The target is a NUDIX domain-containing protein from Halobacteria.

Target sequence: MPEEVNRETVERRRDRLLDEYGEVRITEEREIVDAEKFPQLRALSRDGYTGGAYAWVVRRPEQAAALTESMPDEVNEGAAVLMILGRGGERWGLAGGGREDCETYEEAAVREVHEETGVDCDLTDLFLIRHRVATSDGDHGERLHTLSVFFDAEYSGGHVEIQPGELNGAAWFERPPARLYPENAYRAAAFWDDFETDGDPLAEYGE

Starting binder sequence: MSVEERLEALEERIEALRTGKRDADVIQDVINRLKEIRREYKGDPEVQAVVKELLRQARKMMYRVLFDPKFR

In silico complex, binder last:
């Protein structure tokens, strides 16, 4: 039987989140990783990495009034979402990153948003849990379990100052970016009326 | 080479990775060398603290390269 690395820890943490936040979309996703990269993933997992946390941070127009006061009247007419462009990346996504040490996923989300973008936020809800299980394409002996956890959040302070060497950019989007990571399309379609996608990229993983 | 010089060299490698090409094999080598120092100096709390912080940075970078699609 394959070894289930971090399964019990990941399931306990998932269950705590469900208990606290109630009904949340959950996917269970299996991915096959190149045999050359799998040992590095295994080492990371055995060193305690069990996934990360990300936030859909919303700023309302009144929270940016001082910044937009001298701009044309049509600027900042609606709520905006903080999005980031990772160094080397071609698509906009959410600020976030790996959970560290003894943090909760909530603490990791807030910390990573601040570290990457300079923005402070208050988490308001949980909208997605992705339970991911990685295996090797040349070895069936181990299964590596992680969670990717996605929160709604409200802007509470700070101004964009991108983390040196990590991001190419960060910006507030009143309308969807043309190039968005597909994993975020589910939330974007629920948030922006004018966002359309070629289906739900997470639908194949169930709920 | 002193442990301080070894740690400074690894810190410089981490910074080069942060601002340049992020090669997972190079990151792993940094992690491995930090684990060697951690083992060799387990009685030295100042070295342990520096190693812990550098490992945190290197592992975070590895996570982003391997898992986080916004950095792939």
């Amino acid at each position: 039987m394959p070894e289930e690395v971090n399964r019990e820890t990941v399931e306990r943490r998932r269950d705590r989140l469900l208990d606290e936040y109630g009904e949340v979309r959950i996917t269970e996703e299996r991915e096959i990783v190149d045999a050359e990269k799998f040992p590095q993933l295994r080492a990371l997992s055995r060193d305690g990495y069990t996934g990360g946390a990300y936030a859909w941070v919303v700023r309302r127009p009144e929270q940016a009034a001082a910044l937009t006061e001298s701009m044309p009247d049509e600027v900042n007419e609606g709520a905006a979402v903080l999005m980031i462009l990772g160094r080397g990346g071609e698509r906009w996504g959410l600020a976030g990153g790996g959970r560290e040490d003894c943090e909760t996923y909530e603490e990791a989300a807030v910390r990573e948003v601040h570290e990457e973008t300079g923005v402070d936020c208050d988490l308001t809800d949980l909208f997605l849990i992705r339970h991911r299980v990685a295996t090797s394409d040349g070895d069936h002996g181990e299964r590596l379990h992680t969670l990717s956890v996605f929160f709604d959040a409200e802007y509470s302070g700070g101004h964009v100052e991108i983390q040196p060497g990590e991001l190419n950019g960060a910006a507030w989007f009143e309308r969807p970016p043309a190039r968005l990571y597909p994993e975020n399309a589910y939330r974007a379609a629920a948030f922006w009326d004018d966002f359309e996608t070629d289906g739900d990229p997470l639908a194949e993983y169930g709920e | 080479m002193s442990v301080e010089e070894r740690l400074e060299a690894l810190e410089e490698r981490i910074e080069a990775l942060r601002t340049g090409k992020r090669d997972a094999d190079v990151i792993q080598d940094v992690i491995n060398r930090l684990k060697e120092i951690r083992r060799e100096y387990k009685g030295d709390p100042e070295v342990q603290a520096v190693v812990k912080e550098l490992l945190r940075q290197a592992r975070k970078m590895m996570y982003r390269v391997l898992f986080d699609p916004k950095f792939r």

The structures and binding effects described here all come from computation, not from measurement.

## Candidate 1: p.Ala24Leu

The edit p.Ala24Leu, in the binder's second helix, leaves predicted binding about the same. Alanine only grazes the target's Gln40, whereas leucine reaches over to rest against Lys37. Meanwhile, hydrogen bonds disappear between binder Asp25 and target Gln40, and between the binder's Thr19 backbone and target Arg87. The new packing may simply offset those losses. The starting design stays.

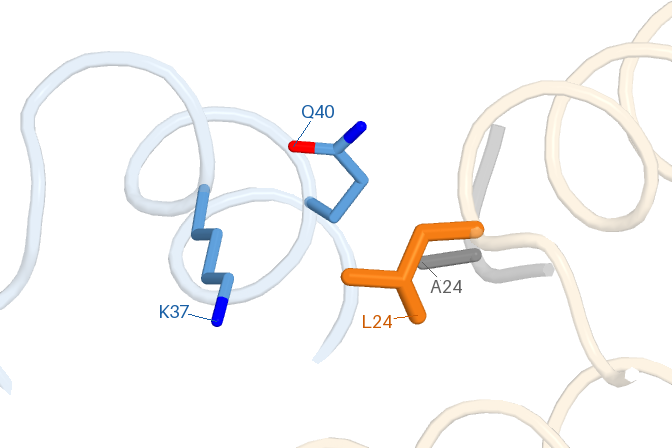
The site of p.Ala24Leu, with the old side chain in gray, the new one in orange, and target Lys37 and Gln40 in blue. Throughout, dashed lines are the polar contacts of just the one model drawn; the description keeps to bonds found in a majority of the models.

## Candidate 2: p.Thr19Gln

In the binder's first helix, p.Thr19Gln is expected to make little difference. Threonine and glutamine each hydrogen bond to the target's Arg87 through their backbone, which probably explains why the choice between their side chains hardly matters. Thr19 is retained.

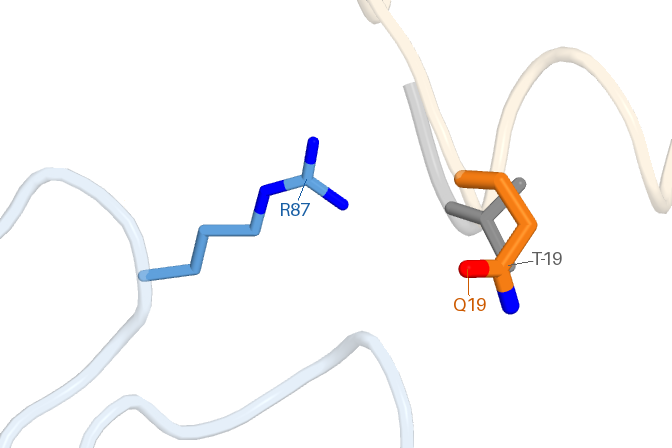
The binder edit p.Thr19Gln beside the target's Arg87.

## Candidate 3: p.Arg59Lys

With p.Arg59Lys in its third helix, the binder is predicted to bind more tightly. Arginine lies against target Leu44, Asp47 and Tyr49 and forms a salt bridge with Asp47. Lysine keeps the salt bridge and the Leu44 contact but gives up the other packing. Its smaller tip may fit more comfortably, although the contacts alone do not explain the gain. This becomes the best design so far.

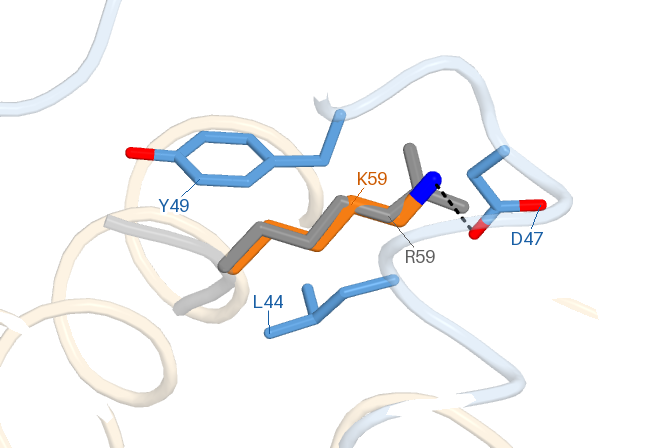
Target Leu44, Asp47 and Tyr49 around p.Arg59Lys.

## Candidate 4: p.Gln28Leu

The second-helix edit p.Gln28Leu is expected to hurt. Glutamine and leucine both sit against the target's Gln40, so no obvious lost contact accounts for the result. Possibly a branched, hydrophobic side chain is a poor neighbour for that polar amide. The edit is dropped.

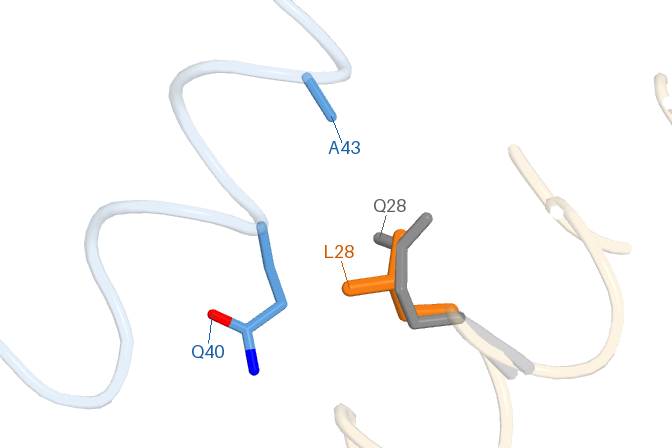
A close view of p.Gln28Leu with target Gln40 and Ala43.

## Candidate 5: p.Lys59Gln

Predicted binding holds roughly steady with p.Lys59Gln. On the binder's third helix, glutamine replaces lysine's salt bridge to target Asp47 with a hydrogen bond, stays against Leu44 and adds contact with Tyr49. A positive charge therefore seems dispensable here, since a neutral hydrogen bond donor serves about as well. The best design so far keeps Lys59.

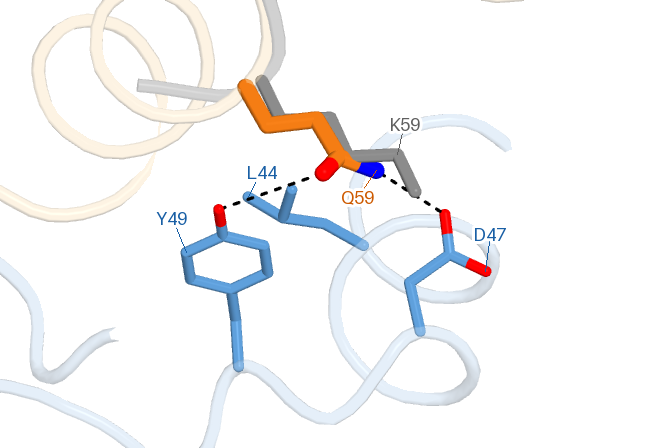
The edit p.Lys59Gln among the target's Leu44, Asp47 and Tyr49.

## Candidate 6: p.Arg64Gln

The candidate carrying p.Arg64Gln is predicted to bind more weakly. Arg64 extends from the binder's third helix into an acidic cluster, forming salt bridges with target Glu112, Glu116 and Glu166. Glutamine manages only a hydrogen bond to Glu166. Being shorter and uncharged, it presumably cannot span these carboxylates or balance their charge as a guanidinium group can. Arg64 stays.

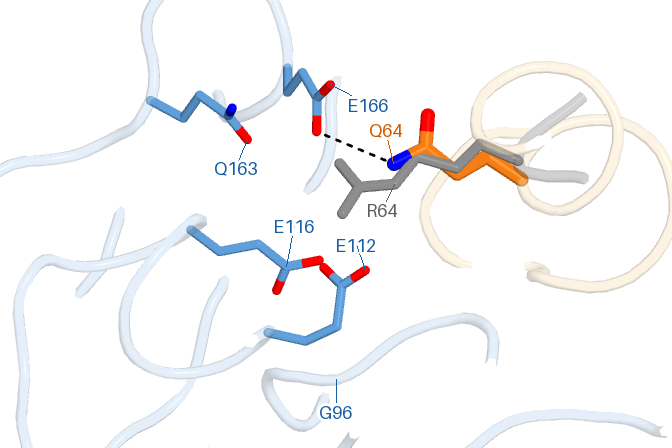
The site of p.Arg64Gln, with target Gly96, Glu112, Glu116, Gln163 and Glu166.

## Candidate 7: p.Arg22Phe

Placing p.Arg22Phe in the loop between the binder's first two helices is expected to hurt. Arginine forms a salt bridge with target Glu166 and a hydrogen bond to the Gly165 backbone, though it sits near the target's similarly charged Arg87. Phenylalanine abandons those polar contacts and leans on Arg87. Binder Arg18 picks up a salt bridge to Glu166, while binder Thr19 loses its backbone bond to Arg87. Relieving the repulsion apparently does not repay what is lost, and Arg22 is kept.

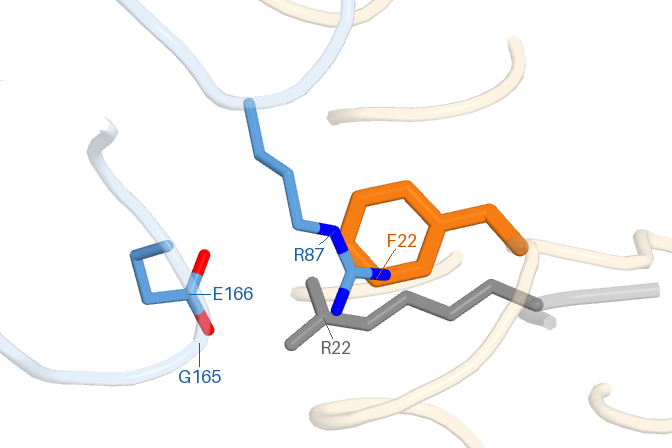
Target Arg87, Gly165 and Glu166 near p.Arg22Phe.

## Candidate 8: p.Met62Leu

Weaker binding is predicted for p.Met62Leu, in the binder's third helix. Methionine lies across target Gln40 and Leu44, but leucine contacts only Leu44. Both side chains are hydrophobic, so the likely difference is shape: methionine is longer, unbranched and flexible enough to cover this stretch of target helix. The edit is set aside.

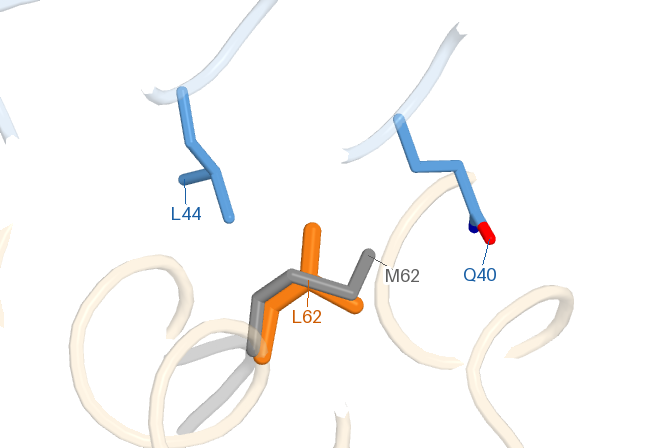
The edit p.Met62Leu alongside target Gln40 and Leu44.

## Candidate 9: p.Phe67Asp

With p.Phe67Asp, at the end of the third helix, the binder is predicted to bind far more tightly. Phenylalanine rests against target Leu41 and Thr146. Aspartate still touches Leu41, but it also packs against and hydrogen bonds to the target's Tyr49 and forms a salt bridge with Arg132. Elsewhere, binder Tyr63 gains a hydrogen bond to the target's Gly98 backbone, and binder Thr19 loses its backbone bond to target Arg87.

A site occupied by an aromatic ring can thus have polar partners going unused. Engaging them seems to outweigh the cost of bringing a negative charge near the target's Glu31. Asp67 joins Lys59 in the best design so far.

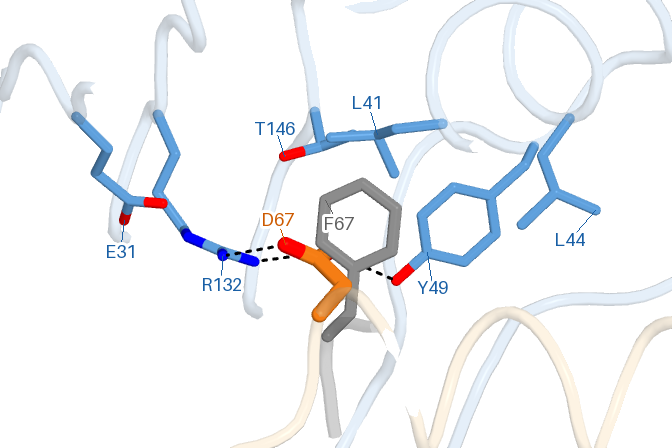
The surroundings of p.Phe67Asp, showing target Glu31, Leu41, Leu44, Tyr49, Arg132 and Thr146.

## Candidate 10: p.Met62Gln

The edit p.Met62Gln is expected to hurt. Where methionine fits against target Gln40 and Leu44, glutamine hardly reaches either, and binder Lys59 also stops packing against target Asp47. Glutamine has roughly methionine's length but a polar tip. Taken with the leucine result, this suggests that the position needs reach and hydrophobicity together. Met62 remains.

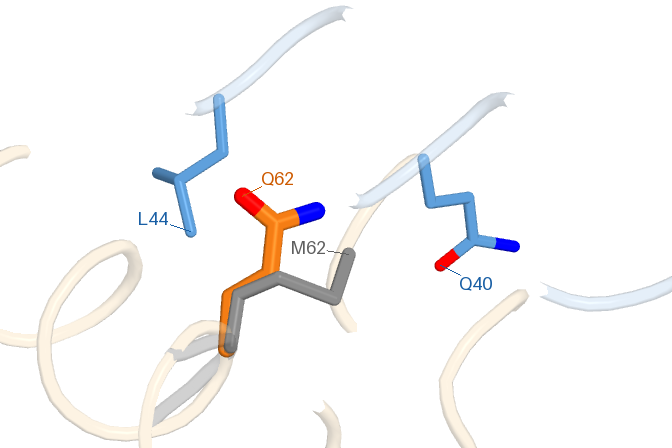
Target Gln40 and Leu44 next to p.Met62Gln.

## Candidate 11: p.Phe71Trp

In the binder's C-terminal tail, p.Phe71Trp is expected neither to help nor to hurt appreciably. Phenylalanine contacts target Gly86 and Leu167, while tryptophan settles against Tyr54 instead. Other contacts rearrange too: binder Arg72 takes over from Lys70 against target Ile84, binder Pro69 loses its packing with target Tyr181, and binder Arg64 gains a hydrogen bond to the target's Gly96 backbone. The tail appears to trade one arrangement for a comparable one. Phe71 is retained.

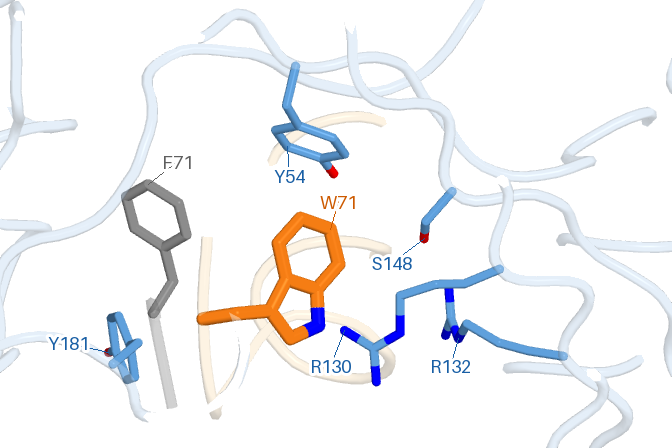
The edit p.Phe71Trp, with the old binder laid onto the new pose and target Tyr54, Arg130, Arg132, Ser148 and Tyr181 drawn.

## Candidate 12: p.Arg64Leu

This candidate, p.Arg64Leu, is predicted to bind far more weakly. Arginine's salt bridges to target Glu112, Glu116 and Glu166 vanish, and leucine merely brushes Glu166. The binder also shifts: its Asp67, Lys70 and Phe71 lose their packing with target Leu41, Ile84 and Gly86, respectively, and its tail finds new contacts at target Arg130. A hydrocarbon offers nothing to a group of carboxylates, and the movement suggests that arginine helps hold the binder in position. The edit is rejected.

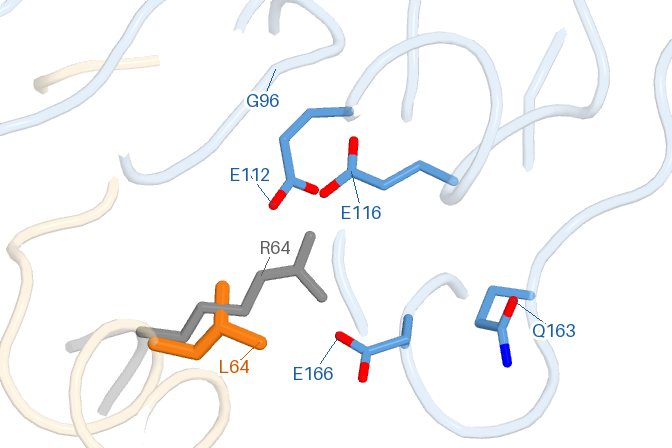
Target Gly96, Glu112, Glu116, Gln163 and Glu166 around p.Arg64Leu.

## Candidate 13: p.Leu66Arg

Little change in binding is predicted for the third-helix edit p.Leu66Arg. Leucine nestles against target Lys37, Gln40 and Leu41. Arginine keeps contact with Lys37 and hydrogen bonds to Gln40, but it leaves Leu41 and brings its positive charge close to that of Lys37. These gains and costs plausibly cancel, and the binder keeps Leu66.

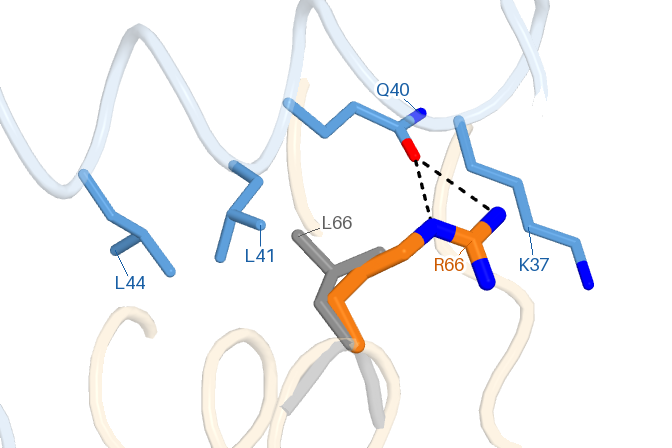
A close view of p.Leu66Arg with target Lys37, Gln40, Leu41 and Leu44.

## Candidate 14: p.Arg64Ala

Introducing p.Arg64Ala is expected to hurt. Alanine forms none of arginine's salt bridges to the target's glutamates and makes only glancing contact with Glu166. The pose shifts again, with binder Tyr63 exchanging its hydrogen bond to the target's Gly98 backbone for one to Tyr49, and binder Asp67 coming away from target Leu41. The predicted penalty is smaller than leucine's, perhaps because alanine puts less nonpolar bulk near the acids. Glutamine, leucine and alanine all lack the positive charge, which is probably their shared problem. Arg64 stays in place.

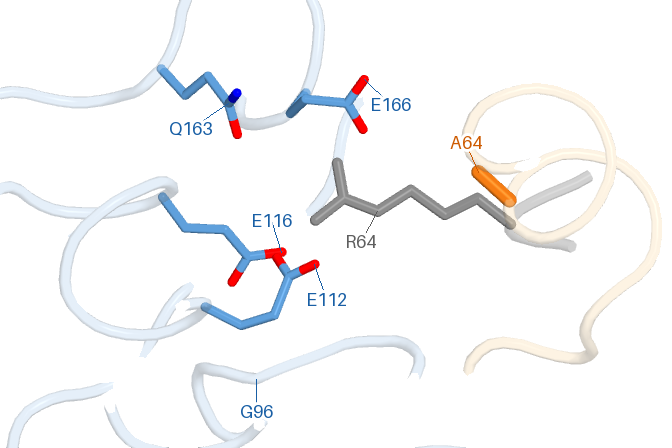
The edit p.Arg64Ala, shown with target Gly96, Glu112, Glu116, Gln163 and Glu166.

## Candidate 15: p.Asp67Met

With p.Asp67Met, the binder is predicted to bind more weakly. Methionine preserves the contact with target Leu41 and removes the like charge near Glu31, but forfeits the hydrogen bond to Tyr49 and the salt bridge to Arg132. Binder Tyr63 also loses its bond to the target's Gly98 backbone. Methionine and phenylalanine both trail aspartate, supporting the idea that polar contacts matter more here than hydrophobic packing. Asp67 is kept.

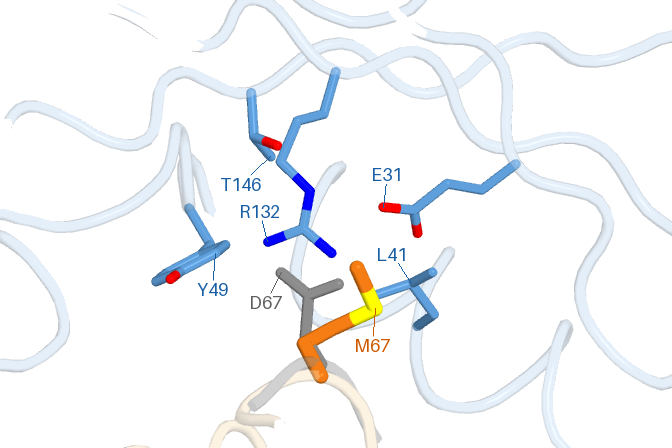
Target Glu31, Leu41, Tyr49, Arg132 and Thr146 at the site of p.Asp67Met.

## Candidate 16: p.Lys60Tyr

On the binder's third helix, p.Lys60Tyr is expected to hurt. Lysine forms salt bridges with target Glu112 and Glu115, despite the nearby positive charge of Arg111. Tyrosine lies against Glu112 and hydrogen bonds to it, but does not engage Glu115. Binder Arg64 gains a bond to the target's Gly96 backbone, while binder Pro69 loses packing with target Tyr181. This acidic patch seems to prefer a positive charge to a neutral hydroxyl, and Lys60 remains.

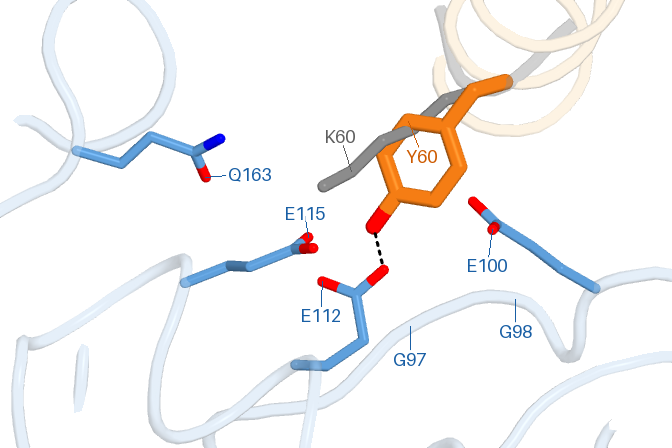
The edit p.Lys60Tyr with target Gly97, Gly98, Glu100, Glu112, Glu115 and Gln163.

## Candidate 17: p.Gln28Ser

The edit p.Gln28Ser leaves predicted binding essentially unchanged. In the best design so far, binder Gln28 only skims the target's Gln40, and serine does likewise. Since leucine is unfavourable here and serine is tolerated, polarity may matter more than length at this marginal contact. Gln28 is retained.

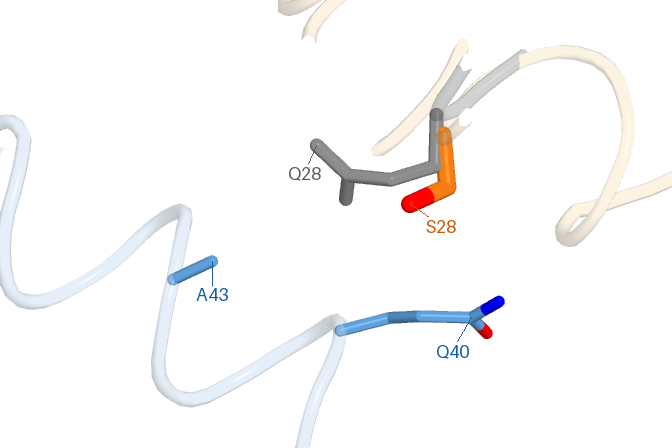
Target Gln40 and Ala43 beside p.Gln28Ser.

## Candidate 18: p.Ala24Ser

The second-helix edit p.Ala24Ser is expected to help. Alanine scarcely contacts the target's Gln40, whereas serine hydrogen bonds to Lys37 and Gln40. A hydroxyl can both accept and donate hydrogen bonds while adding very little bulk. Leucine's packing at this position brings no predicted gain, so these target residues appear to favor a polar partner. Ser24 is carried forward.

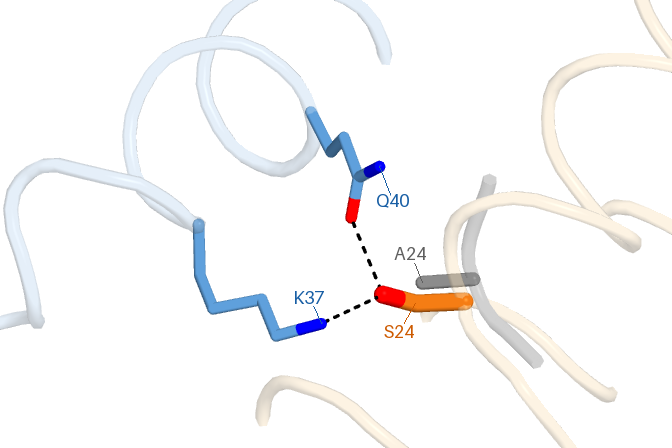
The binder edit p.Ala24Ser with target Lys37 and Gln40.

## The best design and what the target wants

The best design overall combines p.Ala24Ser, p.Arg59Lys and p.Phe67Asp. It is predicted to bind far more tightly than the starting design, and its interface is modelled with confidence.

Final binder sequence: MSVEERLEALEERIEALRTGKRDSDVIQDVINRLKEIRREYKGDPEVQAVVKELLRQAKKMMYRVLDDPKFR

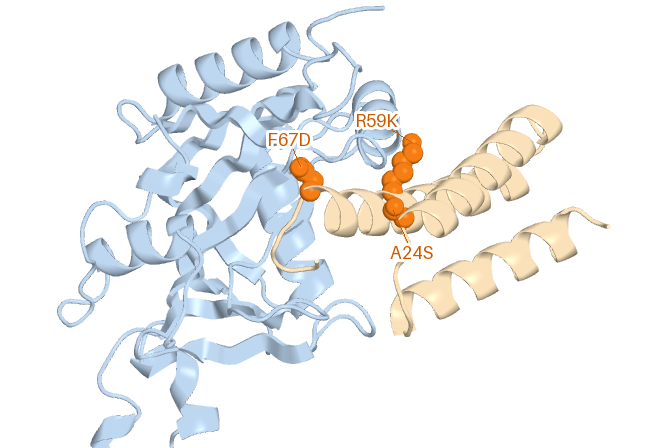
The whole final complex, with the target in pale blue, the binder in pale orange and the side chains that differ from the start as orange spheres.

The predictions favor a binder whose charges complement each local patch of the target, mainly along the binder's third helix. Binder Arg64 and Lys60, with Arg22 in the loop, supply positive charge to target Glu112, Glu115, Glu116 and Glu166. Binder position 67 favors the opposite charge, with aspartate engaging target Arg132 and Tyr49 for the largest predicted gain.

Along the target helix bearing Lys37, Gln40, Leu44 and Asp47, the predictions favor a small hydrogen-bonding serine at binder position 24, a long nonpolar methionine at 62, and lysine or glutamine over arginine at 59. Binder positions 19, 66 and 71 tolerate the replacements tried. Binder Tyr63, Pro69 and Lys70 also sit in the modelled interface, but no candidate tests their preferences.

The predictions argue against neutral replacements at binder positions 22, 60 and 64, above all leucine at 64. They also disfavor hydrophobic side chains at 67, leucine at 28, and a branched or polar substitute for methionine at 62.